Substitutions in a minibinder against 3-oxoacyl-[acyl-carrier-protein] reductase

The binder covered a patch of loops and short helical stretches on a flowering-plant 3-oxoacyl-[acyl-carrier-protein] reductase. This surface mixed proline, leucine and aromatic side chains with exposed backbone and several acidic groups. All structures and binding effects described here were computed, not measured, and may be mistaken.

Target sequence: MDKRWSLQGTTALVTGGGSGIGYAIVEELAGFGAKIHVCDISETLLNKSLSEWEKKGFKVSGSVCDVTSRPERETLMQTISSLFNGKLDIFVNNVGGGRPKPTTEYDADDFDFHIATNLEPAFHFCQLSHPLLKASGYGSIVFISSVAGVVSFECGSIYSLAKGALNQLARNLACEWAKDGIRANAVAPNAIKTPLSQPYLDDVSFKEELFGRTPLGRAGEPNEVASLVVFLSLPAASYITGQTICVDGGLTVNGFSYHPHA

Starting binder, 83 residues: MSGLSPDERELRESLRNARRFLDALEEHPEEADWWSSLYLRHAEQRHRELRRRFRRQRVSPEGERMMRAMEEVLRRLRREMAR

The predicted pose of the binder on its target:
């Protein structure tokens, strides 16, 4: 196997790794040989996930961390520095969330919530991790963005702004940190099927709203996102930086939805 | 038993899916994300539309029970999402 297609000997941090897309990212990175530290706000989910990964022989450790807390972000990065001897090869920013409303219905607390959840932690973790990623010589940052940061839905402006900002941050850091050997990219998923999401993705009227414009006609699987995250983290991706890449079943390139009624 | 209208059958299916989601969310409230919040908004809009249609038609006792159950599920989802 060409070393360009292996993460053996690398170290990674994944935020929000205890469930969903984050869990799949951890499994895919570990399957390529990475040693991973994860954080999650849920101690219960984190401990369950760590136990499952230990049984699989993966090298994964974890911290409980509320990424909206600046002191907890700082503590986490001190742990990372100690654990990985001052070097970090891969940082995956995956924590996100929000509530869609019409723009006129948001208040200042909603705005602050979305910034504090989706944007500020990503920015601050980049600041904190820069010396560790630089020390790697081959640092890679992947932001988990969203199709909502690439195209519009008829609600949810603040979330979309925050996710669009992650796309721009990837571009800025790609240019600014290239001299430090650091690449930065964003992955923009459509709706992804997980055990939590499966019940509402089975709702016919909601499914039609979500996938009527998606050429592949379905939600993605968590490993379909994780595969790209791993690829962007590989040495094989060494010329890819500053990009926003949609994992979206074609949603964001479909400008017209023609549905002849049968 | 076979007396559910098309709208009542739609409500039954939506209620089943919303209950499954509520159960999953109460077990793991920290896993809620943007898409689950979008679903709640969609479900609330759909419920308002069905309520308007039910005012214009005869509704079975089972249909009325399902409407009340859906209102309760939506209320609990809003509570879990606000955490």
């Amino acid at each position: 196997m060409d070393k360009r297609w292996s993460l053996q000997g690398t170290t990674a941090l994944v935020t929000g790794g205890g469930s969903g897309i984050g869990y799949a990212i951890v499994e895919e990175l570990a399957g390529f040989g990475a040693k991973i530290h994860v954080c999650d706000i849920s101690e219960t989910l984190l401990n369950k996930s760590l136990s499952e990964w230990e049984k699989k022989g993966f090298k994964v450790s974890g911290s409980v961390c509320d990424v909206t807390s600046r002191p907890e972000r700082e503590t986490l990065m001190q742990t990372i520095s100690s654990l990985f001897n001052g070097k970090l090869d891969i940082f995956v920013n995956n924590v996100g969330g929000g509530r869609p409303k019409p723009t006129t219905e948001y208040d200042a607390d909603d705005f602050d919530f979305h910034i504090a959840t989706n944007l500020e932690p990503a920015f601050h973790f980049c600041q904190l991790s820069h010396p560790l990623l630089k020390a790697s010589g081959y640092g890679s940052i992947v932001f988990i963005s969203s199709v909502a940061g690439v195209v519009s839905f008829e609600c949810g402006s603040i979330y979309s702004l925050a996710k669009g900002a992650l796309n721009q941050l990837a571009r800025n850091l790609a240019c600014e940190w290239a001299k430090d050997g650091i690449r930065a990219n964003a992955v923009a998923p459509n709706a992804i099927k997980t055990p939590l999401s499966q019940p509402y993705l089975d709702d016919v009227s909601f499914k039609e709203e979500l996938f009527g414009r998606t050429p592949l006609g379905r939600a993605g699987e968590p490993n379909e996102v994780a595969s790209l995250v791993v690829f962007l983290s590989l040495p094989a991706a060494s010329y890819i930086t500053g990009q926003t890449i949609c994992v979206d079943g074609g949603l964001t390139v479909n400008g017209f939805s023609y549905h002849p009624h049968a | 038993m076979s007396g559910l209208s098309p709208d009542e059958r739609e409500l039954r299916e939506s209620l089943r899916n919303a209950r499954r989601f509520l159960d999953a969310l109460e077990e793991h409230p920290e896993e809620a994300d943007w898409w689950s919040s979008l679903y709640l908004r969609h479900a609330e809009q759909r419920h308002r539309e069905l309520r308007r249609r039910f005012r214009r038609q005869r509704v079975s006792p089972e249909g009325e029970r399902m409407m009340r159950a859906m209102e309760e599920v939506l209320r609990r989802l809003r509570r879990e999402m606000a955490r």

The binder's first helix lay along target Leu196 to Asp203, a loop reached target Ser19 and Ser42, and the second helix sat among target Pro100, Tyr200 and Phe206. Each variant was built on the best design so far, called the reference, and compared with it. All substitutions were in the binder.

With p.Arg20Asn, p.Ser36Asp, p.Leu38Asp and p.Arg41Leu, predicted affinity fell sharply. The variant could not be placed reliably, so only the old contacts offered clues. Arg20 had formed a salt bridge with target Asp202, Ser36 had touched target Tyr200, and Leu38 had rested against target Pro100 and Phe206. Putting carboxylates beside these rings was probably costly, since burial strips a charge of its water.

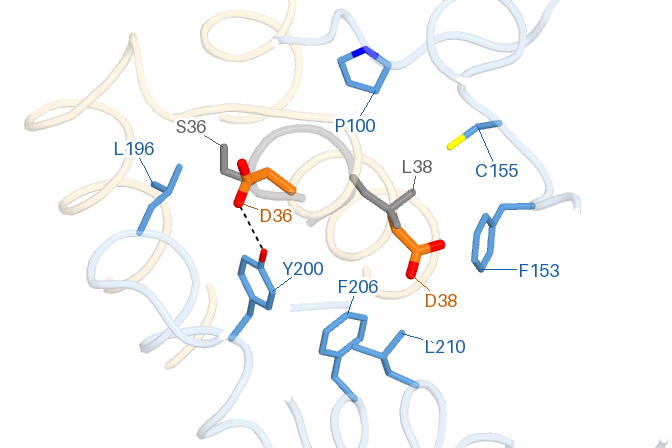
The p.Ser36Asp and p.Leu38Asp sites near target Pro100, Tyr200 and Phe206, with old side chains gray, new ones orange and target residues blue. Only one of the repeated predictions is pictured each time, with dashes for its possible hydrogen bonds; the description keeps to bonds found in a majority of the models.

For p.Trp35Thr with p.Ala82Glu, predicted affinity improved, and this variant became the reference. Trp35, in the second helix, had spread across target Val147, Phe153, Asn190, Ala191, Tyr200 and Leu210. The smaller threonine kept Ala191 and Tyr200 and hydrogen-bonded to the latter, perhaps fitting with less crowding. Glu82, in the third helix, reached target Lys101, so either substitution could have contributed.

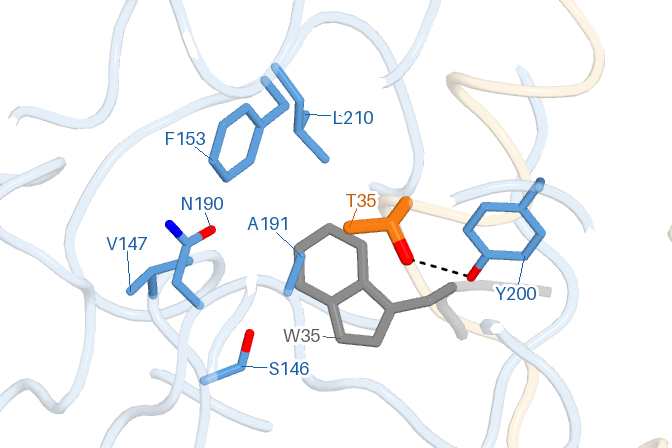
The p.Trp35Thr site among target Val147, Phe153, Ala191 and Tyr200.

The p.Arg20Ile, p.Glu31Asp and p.Tyr39Arg variant was expected to bind much more weakly, and it yielded no dependable binding position. Isoleucine could not replace Arg20's salt bridge. Loop residue Glu31 had hydrogen-bonded to target Ser19 and Thr194, which a shorter aspartate might not reach. Arginine also removed the Tyr39 ring from target Tyr200 and Phe206.

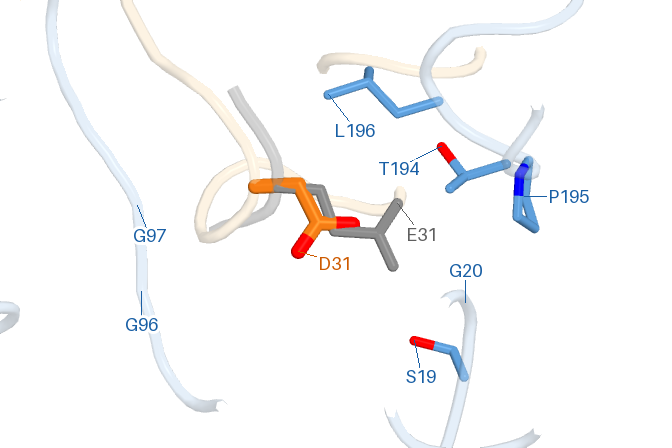
The p.Glu31Asp site near target Ser19, Thr194 and Leu196, with the variant overlaid on the earlier pose.

Under p.Ser14Val, p.Glu30Asp, p.Arg41Tyr and p.Glu80Leu, the modelled interaction was favoured, making this the new reference. The binder shifted on the surface. Position 41 traded a salt bridge with target Glu154 for contact with target Pro100, Lys101, Pro102 and Cys155, plausibly because aromatic rings sit well against prolines. Asp30 hydrogen-bonded to target Ser42 and touched target Leu45, where Glu30 had been only loosely engaged. Positions 14 and 80 made no lasting contact.

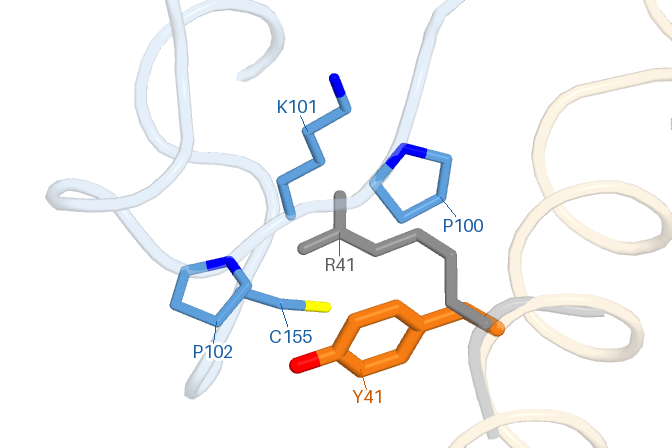
The p.Arg41Tyr site beside target Pro100, Lys101, Pro102 and Cys155, with the old binder overlaid on the new pose.

With p.Thr35Phe, p.Ser37Gln and p.Leu38Ile, the binder was predicted to hold the target less firmly. Phe35 gained target Asn190 but lost target Tyr200 and Phe206, which Thr35 had touched in the reference. Gln37 and Ile38 kept their predecessors' partners. This hinted that a large ring fitted position 35 poorly, although that substitution was not tested alone.

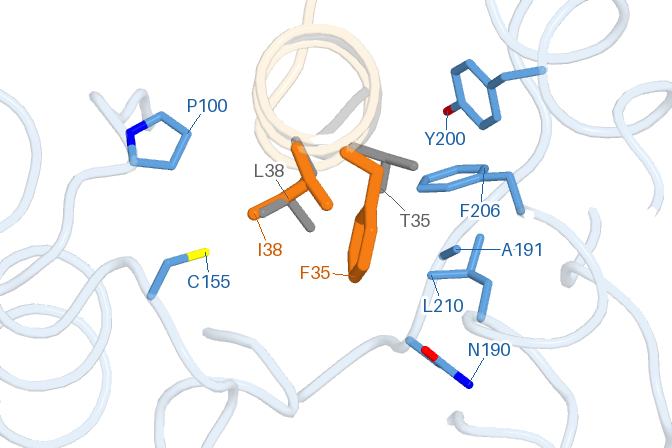
The p.Thr35Phe and p.Leu38Ile sites near target Pro100, Ala191, Tyr200 and Phe206.

The p.Ala43Leu, p.His47Tyr and p.Val73Thr variant was predicted to leave the binder better able to bind, and it took over as the reference. Leu43 only grazed target Asp203, and the other two stayed clear of the target. Elsewhere, Arg48 gained a salt bridge with target Glu105 and Phe21 met target Pro199, while Arg46 lost its bridge with Asp203. Direct contacts did not explain the gain, which may have been indirect.

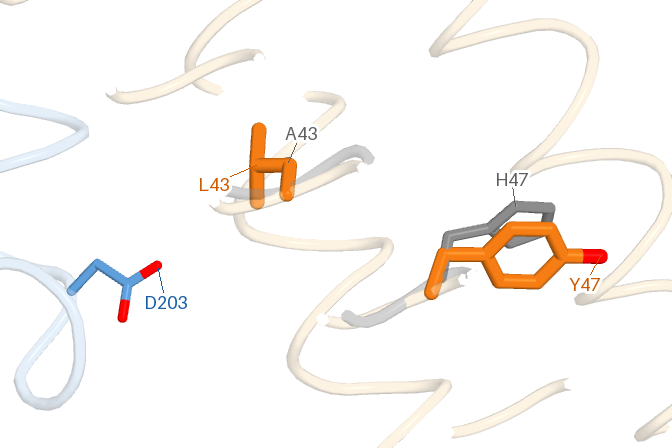
The p.Ala43Leu and p.His47Tyr sites, with target Asp203.

After p.Leu25Tyr and p.Arg46Lys, predicted affinity stayed about the same, and the reference was kept. Tyrosine lay against target Leu196 in the first helix's contact patch, as leucine had. Lys46 gave up arginine's hydrogen bond to target Ser205, suggesting that this bond mattered little, unless the two effects cancelled.

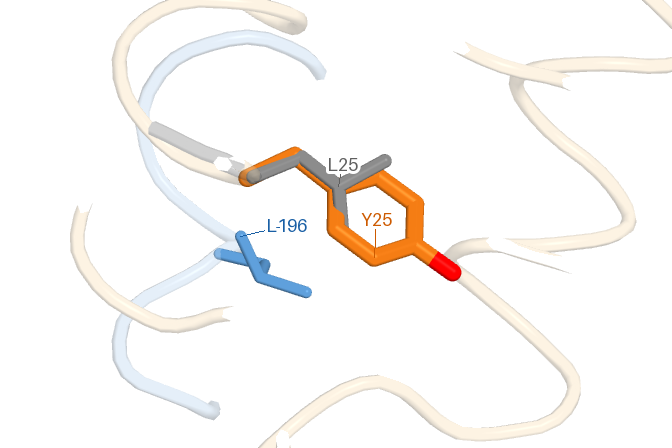
The p.Leu25Tyr site beside target Leu196.

For p.Arg20Glu, p.Phe21Ala, p.Asp30Tyr and p.Leu38Val, computed affinity was greatly diminished. Glu20 placed a negative charge beside target Asp202, probably turning attraction into repulsion. Ala21 scarcely reached target Pro199, Tyr30 lost the hydrogen bond to target Ser42, and the shorter Val38 kept target Phe206 but lost target Pro100.

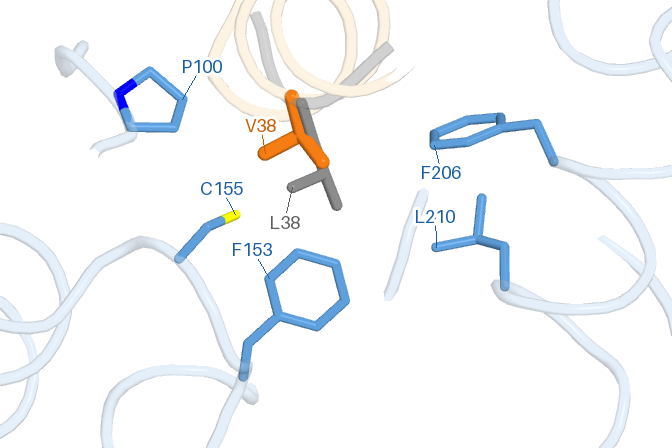
The p.Leu38Val site near target Pro100 and Phe206.

The p.Leu25Glu and p.Ser37Asp variant was expected to bind more weakly than the reference. Glu25 still touched target Leu196, but brought a charge to a hydrophobic partner. Asp37 stayed against target Pro100 yet lost serine's hydrogen bond to the backbone of target Gly98. Unlike a hydroxyl, a carboxylate cannot donate such a bond, which may have contributed.

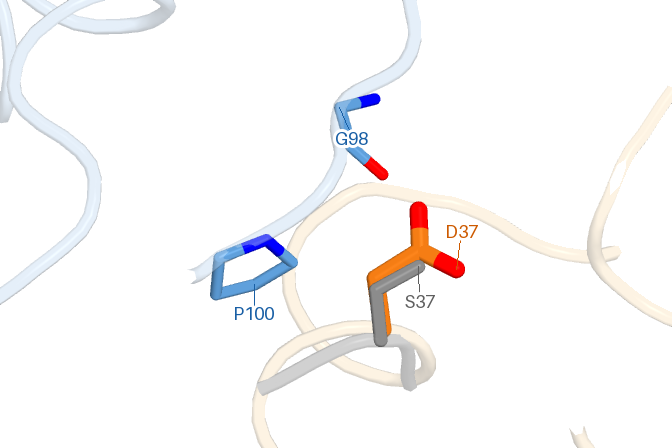
The p.Ser37Asp site beside target Gly98 and Pro100.

Under p.His42Leu and p.Leu43Met, the modelled interaction was disfavoured. Binder His42 had both hydrogen-bonded to target Ser205 and leaned on target Phe206, whereas leucine kept only the nonpolar contact. Met43 found no stable partner. Leu38's contact with Phe206 and Arg48's salt bridge also disappeared, so the cost may have spread along the second helix.

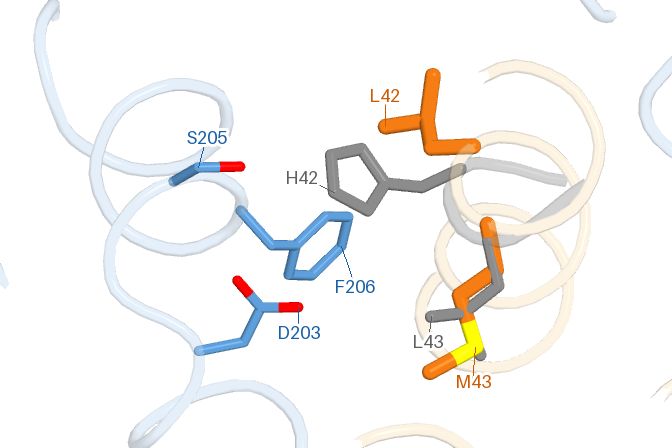
The p.His42Leu and p.Leu43Met sites near target Asp203, Ser205 and Phe206.

With p.Tyr39Val and p.His42Thr, the binder was predicted to hold the target far less firmly. Tyr39 had spanned target Tyr200, Asp203 and Phe206, hydrogen-bonding to Asp203, but valine reached only Tyr200. Thr42 lost target Ser205. The binder shifted and Arg20's salt bridge broke, suggesting that these two rings had helped to set its position.

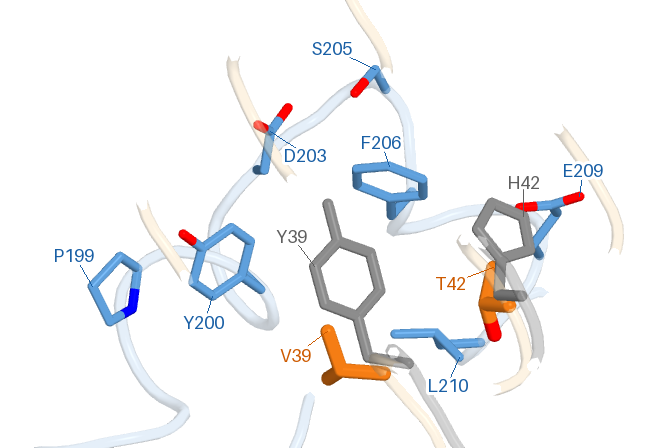
The p.Tyr39Val and p.His42Thr sites near target Tyr200, Asp203, Ser205 and Phe206.

The p.Thr35Tyr, p.Tyr39Leu and p.His42Ala variant was predicted to be much less able to bind. Of threonine's partners, the bulky Tyr35 retained only target Ala191. Leu39 preserved contact with target Tyr200 and Phe206 but had no hydroxyl for target Asp203, and Ala42 lost touch with the target. Hydrophobic character alone apparently did not satisfy this region.

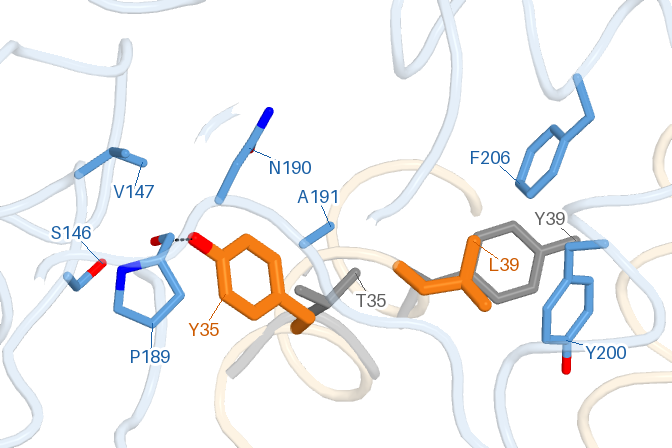
The p.Thr35Tyr and p.Tyr39Leu sites near target Ala191, Tyr200 and Phe206.

After p.Asn17Arg, p.Ala32Met and p.Leu38Trp, predicted affinity decreased. Arg17 replaced a hydrogen bond to target Asp203 with a salt bridge, Met32 settled against target Leu196, and Trp38 hydrogen-bonded to target Glu209. However, position 38 lost target Pro100, Phe21 left target Pro199, and Asp30 lost its bond to target Ser42. The new contacts seemingly did not repay the disturbed ones.

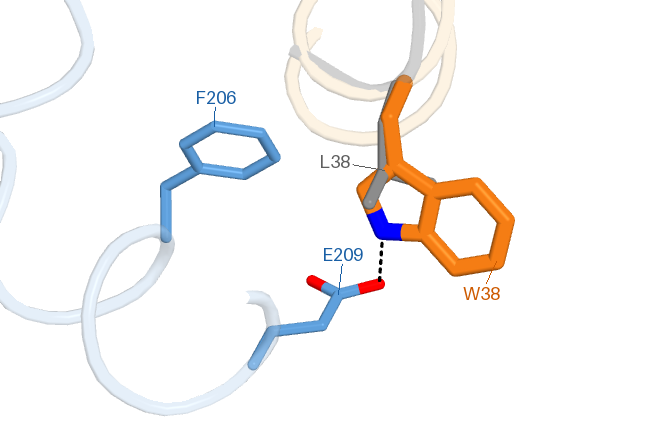
The p.Leu38Trp site beside target Phe206 and Glu209, with the old binder overlaid on the new pose.

For p.Glu31Pro, p.Ser37Gly and p.Leu43Phe, computed affinity was diminished. Pro31 gave up glutamate's contacts with target Pro195 and Leu196. Gly37 lost the bond to target Gly98 and most contact with target Pro100, while Phe43 remained as marginal as leucine. Proline restricts a loop and glycine loosens a helix, so backbone effects may have added to these losses.

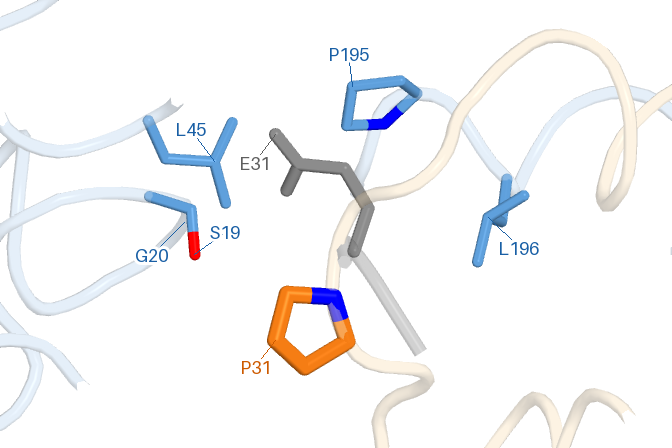
The p.Glu31Pro site near target Ser19, Pro195 and Leu196.

The p.His28Leu and p.Ser37Thr variant was expected to show weaker binding. In the loop, Leu28 kept target Pro195 and added target Leu196. Thr37 still touched target Pro100 but, despite its hydroxyl, did not bond to target Gly98. Its extra methyl group may have prevented the geometry that serine achieved.

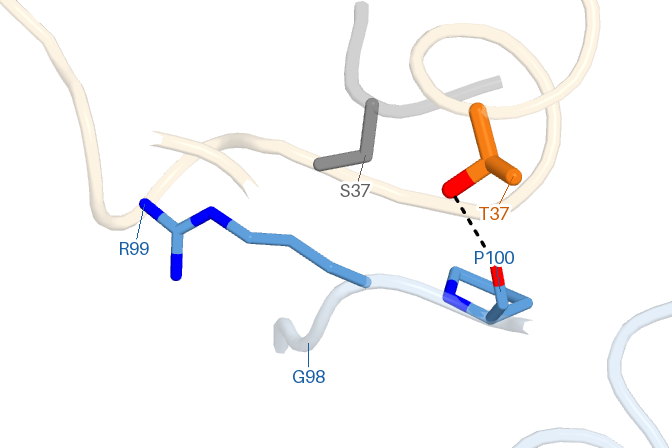
The p.Ser37Thr site beside target Gly98, Arg99 and Pro100.

The best design overall was therefore the reference established by p.Ala43Leu, p.His47Tyr and p.Val73Thr. It also carried p.Ser14Val, p.Glu30Asp, p.Trp35Thr, p.Arg41Tyr, p.Glu80Leu and p.Ala82Glu. It was predicted to bind far better than the starting binder, with a confidently modelled interface.

Final binder: MSGLSPDERELREVLRNARRFLDALEEHPDEADWTSSLYLYHLEQRYRELRRRFRRQRVSPEGERMMRAMEETLRRLRRLMER

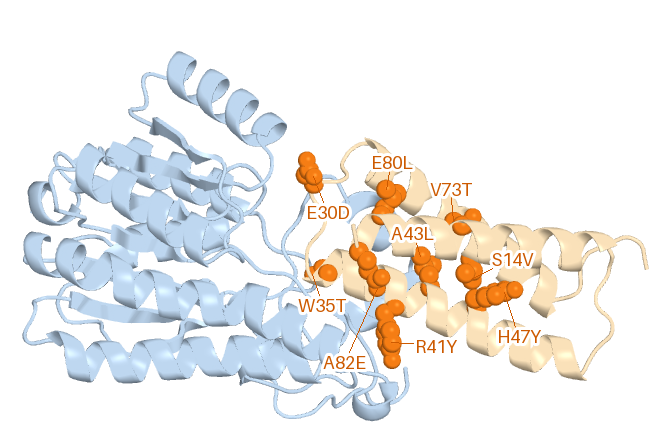
The whole final complex, with the target pale blue, the binder pale orange and side chains that differ from the start as orange spheres.

Because substitutions always came in groups, the preferences of single positions remained inferences. The predictions favoured an interface centred on the binder's second helix. Trp34 and Tyr41 supplied aromatic faces around target Pro100, compact Thr35 fitted beside target Ala191 and Tyr200, and Ser37 offered a small hydrogen-bonding group to target Gly98. Leu38 spanned target Pro100 and Phe206, while Tyr39 and His42 combined ring contact with hydrogen bonds to target Asp203 and Ser205.

Around this core, the predictions favoured a positive Arg20 opposite target Asp202, hydrophobic bulk at 21 and 25 against target Pro199 and Leu196, and a short hydrogen-bonding Asp30 beside target Ser42. They argued against large rings at 35, acids at 20, 25, 37 or 38, resizing Ser37 or Leu38, and removing the polar rings at 39 and 42.